# Reading the interface between a minibinder and NusB

The target is NusB, a bacterial transcription antitermination protein, here from Rhodospirillales. Its binding site combines helical surfaces with neighboring loops.

Target sequence: MTVNPSVARRSAARLVAVQVLYQMEMTATSAEQALVDDRDRRSEAKRGPIAEPDSSLLGRIVRGVSADTKPLDLRIGDALSGDWTVERLEAVLRAILRAGAWELEARPQTPARVCISEWVDVAHAFYSGPEPGLVNAVLDRLGQAIRPGEMGRGN

Starting binder, 93 residues: MKTQEELNREIIEVLDSVEPEDIEEKLERAAALLRELRRLSPNSKSLIMVVPDPEDPDLAYAQFMVVVRNPGGGPRFRYFVFRLDKEQARRLL

Here is the predicted structure of the unmutated complex.
């Protein structure tokens, strides 16, 4: 199976963005420093298993999430069920939901169902349990709120 | 009973010792140690990522991000990348 190189670079950007956001949270580093650290690491290690990420998309995700973390968390919290809060989520899962919520709002050029599918695929890279399903449900609910015409609005 | 630091060190030692003939056993052991670490500390900083190999549908890459102590600063990550059978890689998660 052959994947379009630009699609592969964007998918890689989403995966790397989660790693960078996770590093930022675990080490309390700024977006700019974490992006530098990631670039340096990938240059030195001659790459991990991920295609070369689309650097523009990677930078936009990381900076966008960092700039708007509180509004994103409020939206995610409203979409979580029961007593769950964003703070109770495992950190990788939190990073995925923040990035997905950001992209749904910030990148209307990517169809909502494609965006959601890509972030569910990212979740599959980190989880074998129910977490990808949770990502799908939360982002679908956010997509209906952010892009109601595109999501088929359920009528 | 092992501490978080001891578990992280053991994960690194196992991953550093991987050879082609024992990759599956060693990665399963590293993953088990990582699960133990997460059980003791839900905010564990080490994790595994598994992605399909785009060139071979029977294979996948497993990447371990493992916390190491930075001599002059805070924690940083060391990365280990392995290519192995897709089903076996998926079981690591």
């Amino acid at each position: 199976m052959t994947v379009n190189p630009s699609v592969a670079r964007r998918s890689a950007a989403r995966l790397v963005a989660v790693q960078v956001l996770y590093q930022m949270e675990m080490t309390a580093t700024s977006a700019e420093q974490a992006l530098v650290d990631d670039r340096d690491r990938r240059s030195e290690a001659k790459r991990g298993p991920i295609a070369e990420p689309d650097s523009s998309l990677l930078g936009r995700i990381v900076r966008g999430v960092s700039a708007d973390t509180k509004p994103l968390d409020l939206r995610i919290g409203d979409a979580l069920s029961g007593d769950w809060t964003v703070e109770r989520l495992e950190a990788v899962l939190r990073a995925i939901l923040r990035a997905g919520a950001w992209e749904l709002e910030a990148r209307p050029q990517t169809p909502a169902r494609v965006c959601i599918s890509e972030w569910v695929d990212v979740a599959h890279a980190f989880y074998s349990g129910p977490e990808p399903g949770l990502v799908n449900a939360v982002l679908d609910r956010l997509g209906q709120a952010i892009r109601p015409g595109e999501m088929g609005r359920g009528n | 009973m092992k501490t978080q630091e001891e578990l992280n060190r053991e994960i690194i030692e196992v991953l550093d010792s991987v050879e082609p003939e024992d990759i599956e056993e060693k990665l399963e052991r590293a993953a088990a140690l990582l699960r133990e670490l997460r059980r003791l500390s839900p905010n564990s900083k080490s994790l595994i990522m598994v992605v399909p190999d785009p060139e071979d549908p029977d294979l996948a890459y497993a990447q371990f991000m493992v916390v190491v102590r930075n001599p002059g600063g805070g924690p940083r990550f060391r990365y280990f990348v392995f290519r192995l059978d897709k089903e076996q890689a998926r079981r690591l998660l």

The binder lays its three strands across the target's helical Q19, Y22, A125 and F126 and a loop carrying P49 and I50. Every structure and change in binding described here is computed, not measured. Each candidate changes the running best, which begins as the starting binder.

## 1. Positions 79 and 93

Does changing Y to Q at position 79 and L to R at position 93 improve binding?

Prediction: No, it binds worse.

On the third strand, glutamine loses tyrosine's hydrogen bond to target R41. At the binder's tip, arginine stays against target F126 and adds hydrogen bonds to the backbone of H124 and Y127. The loss may outweigh those gains, but neither change is tested alone.

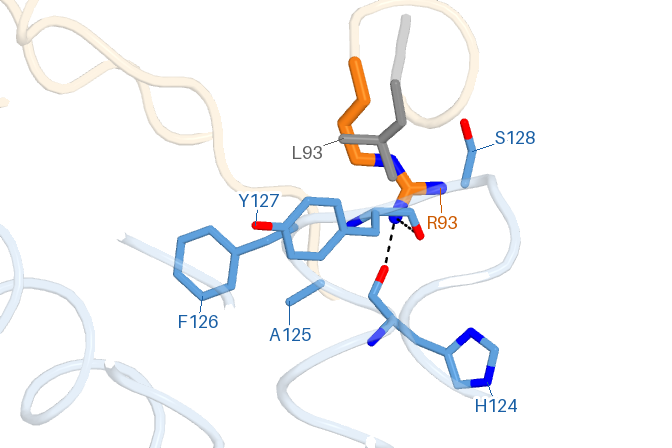
L to R at position 93 beside target H124 to S128, with the old side chain gray, the new one orange and the target's residues blue. Here and below, any dashes link polar atoms that lie close in one sampled model; the text counts only contacts that most of the models share.

## 2. Position 63

True or false: Q to F at position 63 would boost affinity.

Prediction: False; affinity drops sharply.

This second-strand glutamine only grazes target Q19 and P49. With phenylalanine, the binder cannot be placed reliably, perhaps because a rigid, nonpolar ring fits badly beside a polar amide.

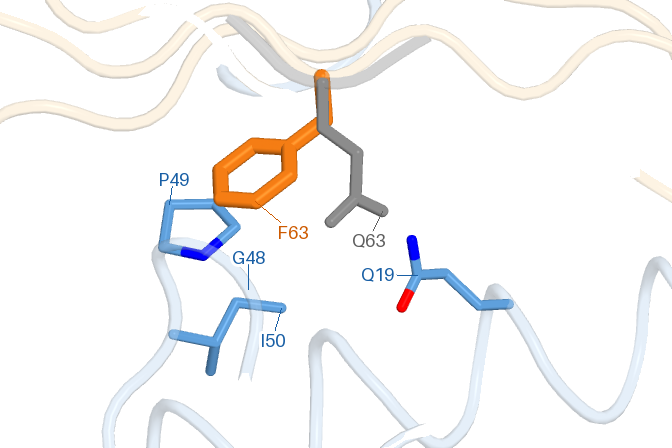
Q to F at position 63, overlaid on the earlier pose near target Q19, P49 and I50.

## 3. Position 50

Is binding increased, decreased or unchanged by V to D at position 50?

Prediction: Greatly decreased.

V50 joins the first strand to target A125 through a backbone-to-backbone hydrogen bond. Aspartate leaves no dependable bound arrangement. It is charged and a poor strand former, so it may unsettle that pairing.

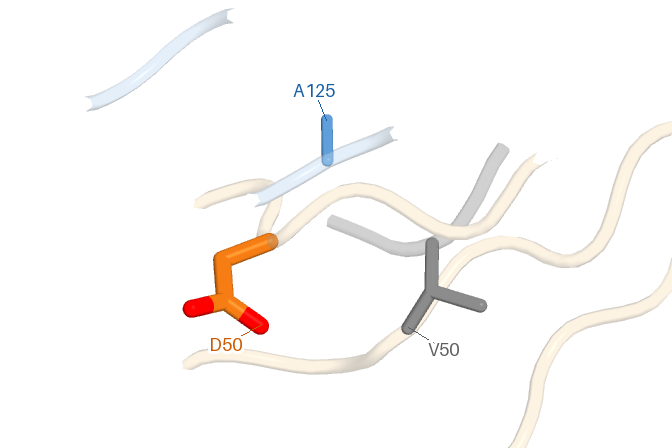
V to D at position 50, overlaid on the earlier pose beside target A125.

## 4. Position 93

True or false: relative to the running best, L to S at position 93 would favor binding.

Prediction: False; it would strongly disfavor binding.

The terminal leucine rests against target F126, and with serine the binder's placement becomes uncertain. A small polar side chain probably cannot cover the ring as leucine does.

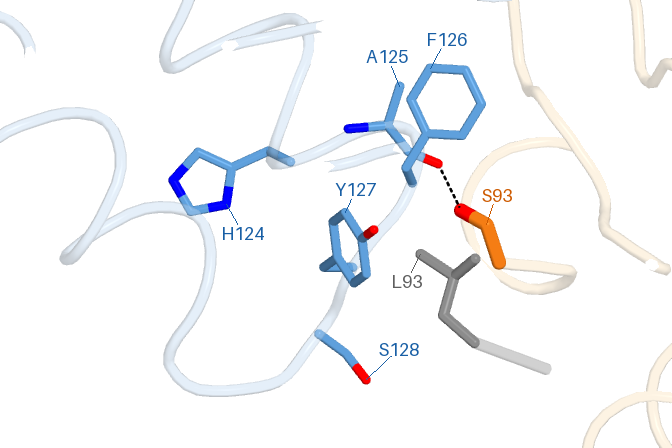
L to S at position 93, with target H124 to S128.

## 5. Positions 49 and 50

What's the likely effect of M to F at position 49 with V to L at position 50?

Prediction: Likely a loss in binding.

Leucine preserves the backbone bond to target A125. Phenylalanine keeps methionine's contacts with target Q19 and F126 but loses I50 and A125, while binder V51 and V81 leave target P49. Extra bulk on the first strand may disturb the fit.

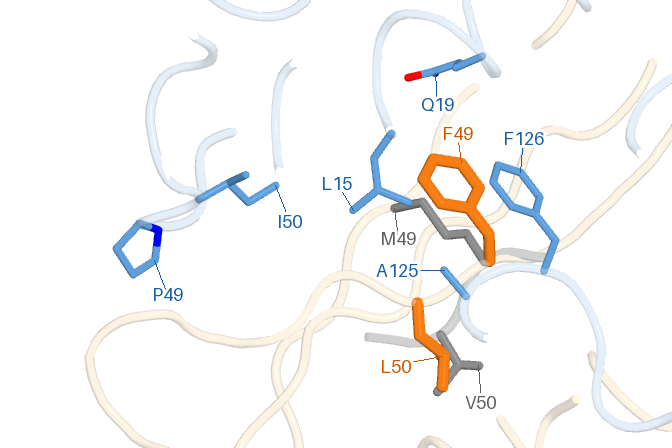
M to F at position 49 and V to L at position 50, near target Q19, I50, A125 and F126.

## 6. Position 48

Does I to G at position 48 make the binder hold on better?

Prediction: No, it binds far worse.

I48 has only marginal contact with target A125 and F126, yet glycine yields no trustworthy complex. Its flexibility probably weakens the first strand itself.

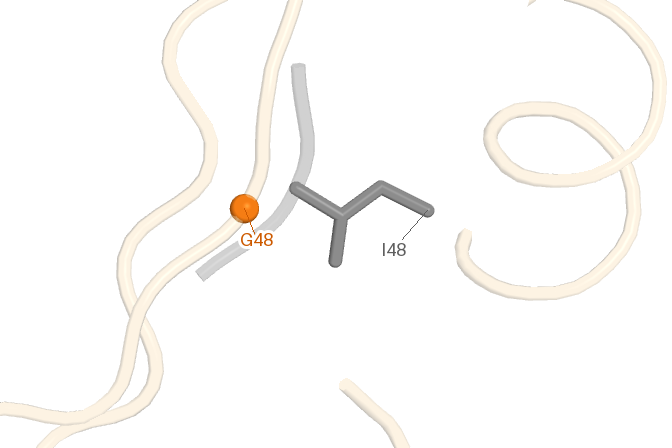
I to G at position 48, with no target residue close enough to draw.

## 7. Positions 45 and 81

True or false: K to V at position 45 with V to L at position 81 would raise affinity.

Prediction: False; affinity stays about level.

In the loop, V45 still meets target M26, though the backbone hydrogen bond to Y22 disappears. On the third strand, L81 only brushes target P49, where valine sits snugly. These contacts appear to have some leeway.

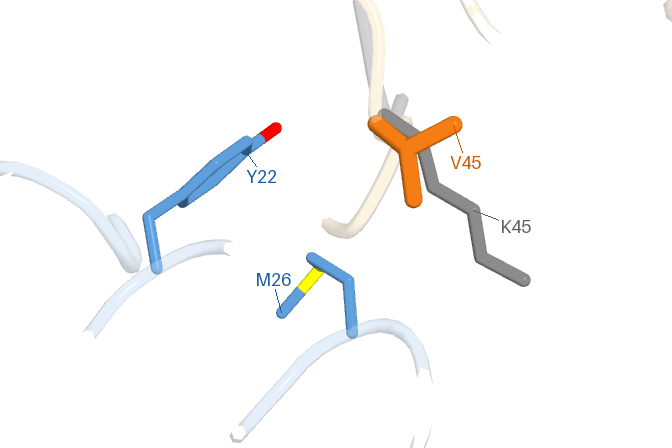
K to V at position 45, beside target Y22 and M26.

## 8. Positions 38 and 93

Is binding increased, decreased or unchanged by R to M at position 38 with L to F at position 93?

Prediction: Greatly decreased.

R38, on the second helix, skims target Y22 and E90, while L93 lies against target F126. The candidate has no reliable docked position, so contacts cannot show which change is responsible.

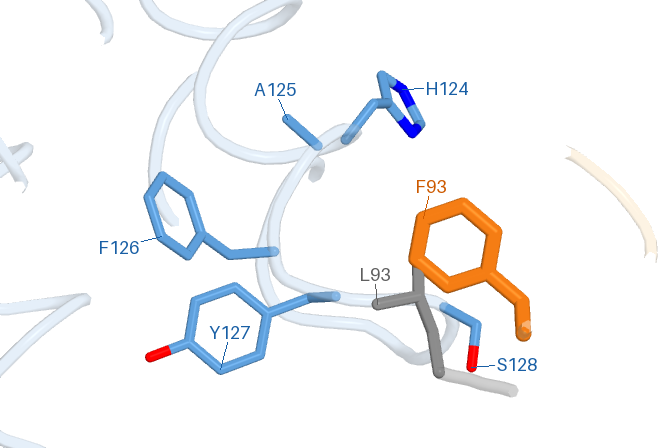
L to F at position 93, with target H124 to S128.

## 9. Positions 49 and 90

True or false: M to F at position 49 with R to H at position 90 would favor binding over the running best.

Prediction: False; it would strongly disfavor binding.

F49 again loses target A125. On the third helix, the shorter histidine gives up arginine's hydrogen bond to the backbone of target H124. Weakening both holds on one patch may explain the drop.

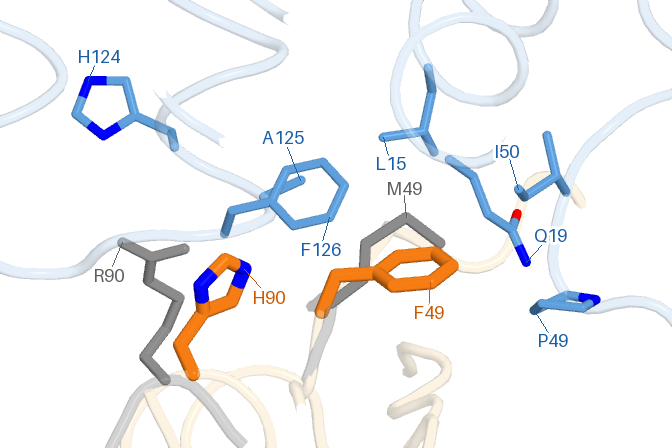
M to F at position 49 and R to H at position 90, near target L15, Q19 and H124 to F126.

## 10. Positions 38 and 81

What's the likely effect of R to N at position 38 with V to Y at position 81?

Prediction: Likely a large gain in binding.

Tyrosine's broad ring reaches target R47 as well as P49. N38 makes no lasting target contact, but binder K45 trades target M26 for a salt bridge with E90, and binder Q63 gains a hydrogen bond to target Q19. Both changes carry forward into the new running best.

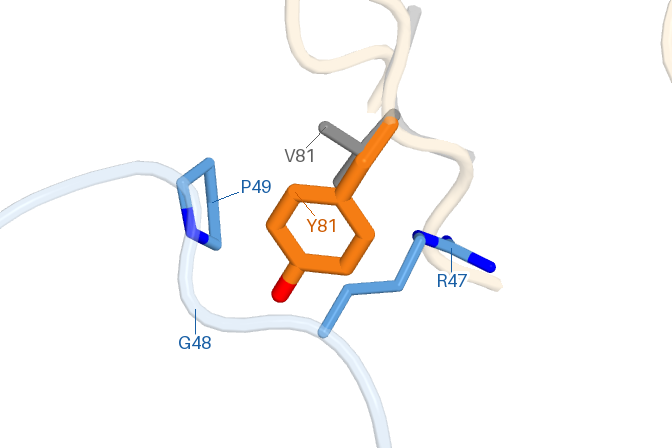
V to Y at position 81, beside target R47, G48 and P49.

## 11. Position 38

Does changing back from N to R at position 38 improve binding?

Prediction: No, it binds worse.

Neither residue steadily touches the target, but with arginine, binder K45 loses its salt bridge to target E90 and returns to M26. Asparagine seems to help indirectly, possibly by removing a positive charge that deflects K45. N38 stays.

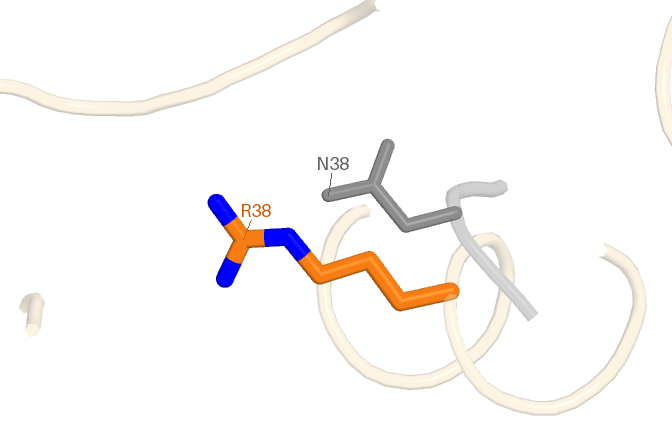
N to R at position 38, with no target residue near enough to show.

## 12. Positions 54 and 75

True or false: P to M at position 54 with P to S at position 75 would boost affinity.

Prediction: False; affinity stays roughly level.

Both loop prolines lie at the interface's edge. Methionine picks up target V3, while serine only skirts T27. Such peripheral contacts seem to add little, and neither change is kept.

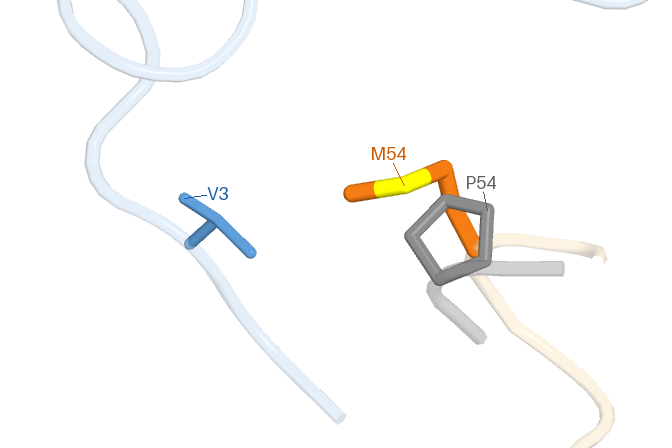
P to M at position 54, beside target V3.

## 13. Position 81

Is binding increased, decreased or unchanged by Y to V at position 81?

Prediction: Essentially unchanged.

Valine gives up target R47 and retains only light contact with P49. With N38 present, the ring appears dispensable, suggesting that position 38 matters more to candidate 10's gain. The running best keeps Y81.

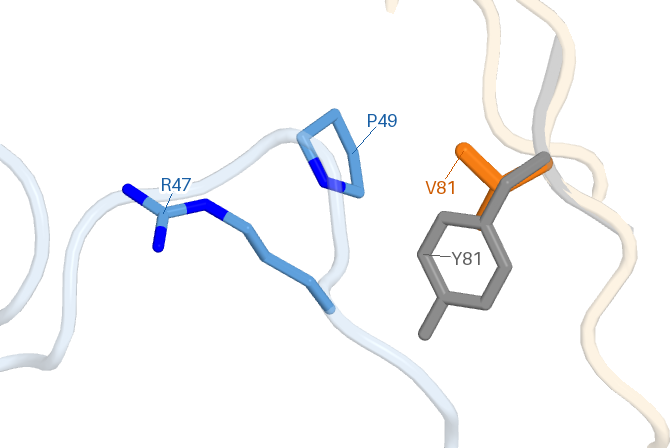
Y to V at position 81, beside target R47 and P49.

## 14. Positions 48 and 81

True or false: relative to the running best, I to Y at position 48 with Y to E at position 81 would favor binding.

Prediction: False; it would strongly disfavor binding.

Y48 finds no stable partner, and E81 only grazes target R47 despite their opposite charges. The binder shifts, separating its M49 from target A125 and breaking its R90 hydrogen bond to target H124. Either change could be responsible.

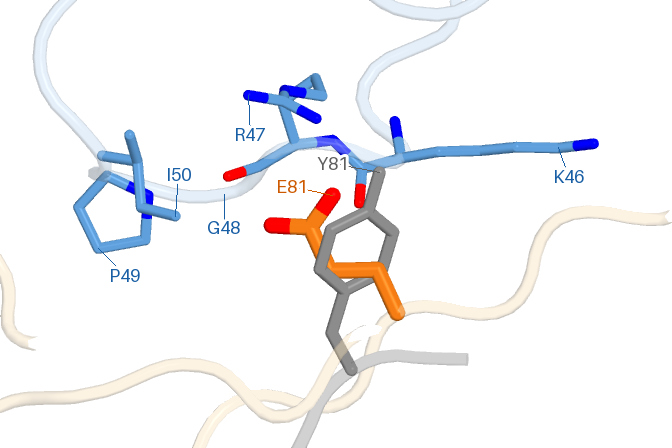
Y to E at position 81, along target K46 to I50.

## 15. Position 61

What's the likely effect of Y to F at position 61?

Prediction: Likely no real change.

Both rings reach from the second strand to target P49, so the hydroxyl seems unnecessary against this nonpolar proline. Y61 stays.

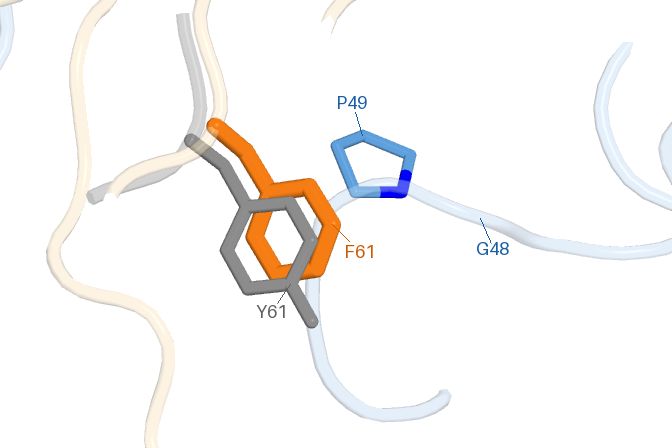
Y to F at position 61, beside target G48 and P49.

## 16. Positions 77 and 90

Does F to G at position 77 with R to G at position 90 strengthen binding?

Prediction: No, it binds worse.

Removing the third-strand ring sacrifices contact with target Y22, Q23 and M26. Removing arginine erases hydrogen bonds to the backbone of target H124 and Y127. The binder shifts, and its new contacts apparently fail to compensate.

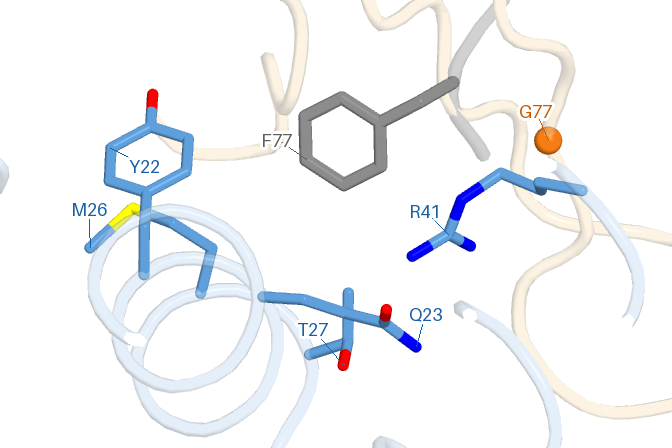
F to G at position 77, near target Y22, Q23, M26 and R41.

## 17. Position 49

True or false: M to A at position 49 would boost affinity.

Prediction: True, affinity goes up.

Alanine lets go of target L15 but keeps A125 and F126, while binder P54 and Y61 gain contact with target I50. A smaller side chain may let the sheet settle more comfortably, even though binder K45 loses its salt bridge. This change is kept.

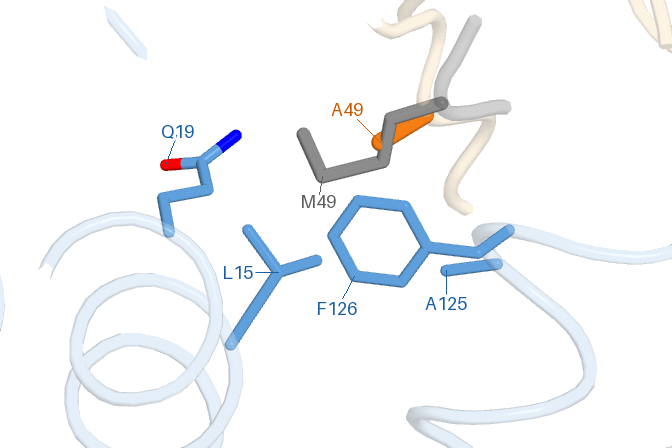
M to A at position 49, among target L15, Q19, A125 and F126.

## The overall best

Candidate 17 is predicted to bind far better than the start, with a confidently modelled interface. It carries R to N at position 38, M to A at position 49 and V to Y at position 81.

Final sequence: MKTQEELNREIIEVLDSVEPEDIEEKLERAAALLRELNRLSPNSKSLIAVVPDPEDPDLAYAQFMVVVRNPGGGPRFRYFYFRLDKEQARRLL

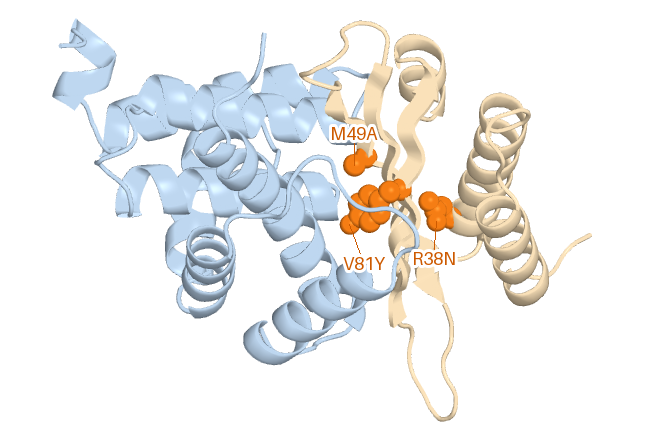
The final complex, with the target pale blue, the binder pale orange and side chains that differ from the start as orange spheres.

## What NusB wants from a binder

The predictions favor a well-formed first strand against target A125 and F126, with branched I48 and V50 flanking a small A49. Nearby, they favor leucine at binder position 93 against target F126, and probably a long hydrogen-bond donor at 90.

In the final model, binder L47 and F77 cover target Y22, while polar Q63 and Y79 hydrogen-bond to target Q19, with Y79 also bonding to D38 and R41. Asparagine is preferred over arginine at binder position 38. Position 61 accepts tyrosine or phenylalanine, and 81 tyrosine or valine.

The predictions argue against glycine at 48, aspartate at 50, phenylalanine at 63 and serine at 93. Phenylalanine at 49 and stripping away F77, Y79 or R90 also look unfavorable, though that evidence comes only from paired changes.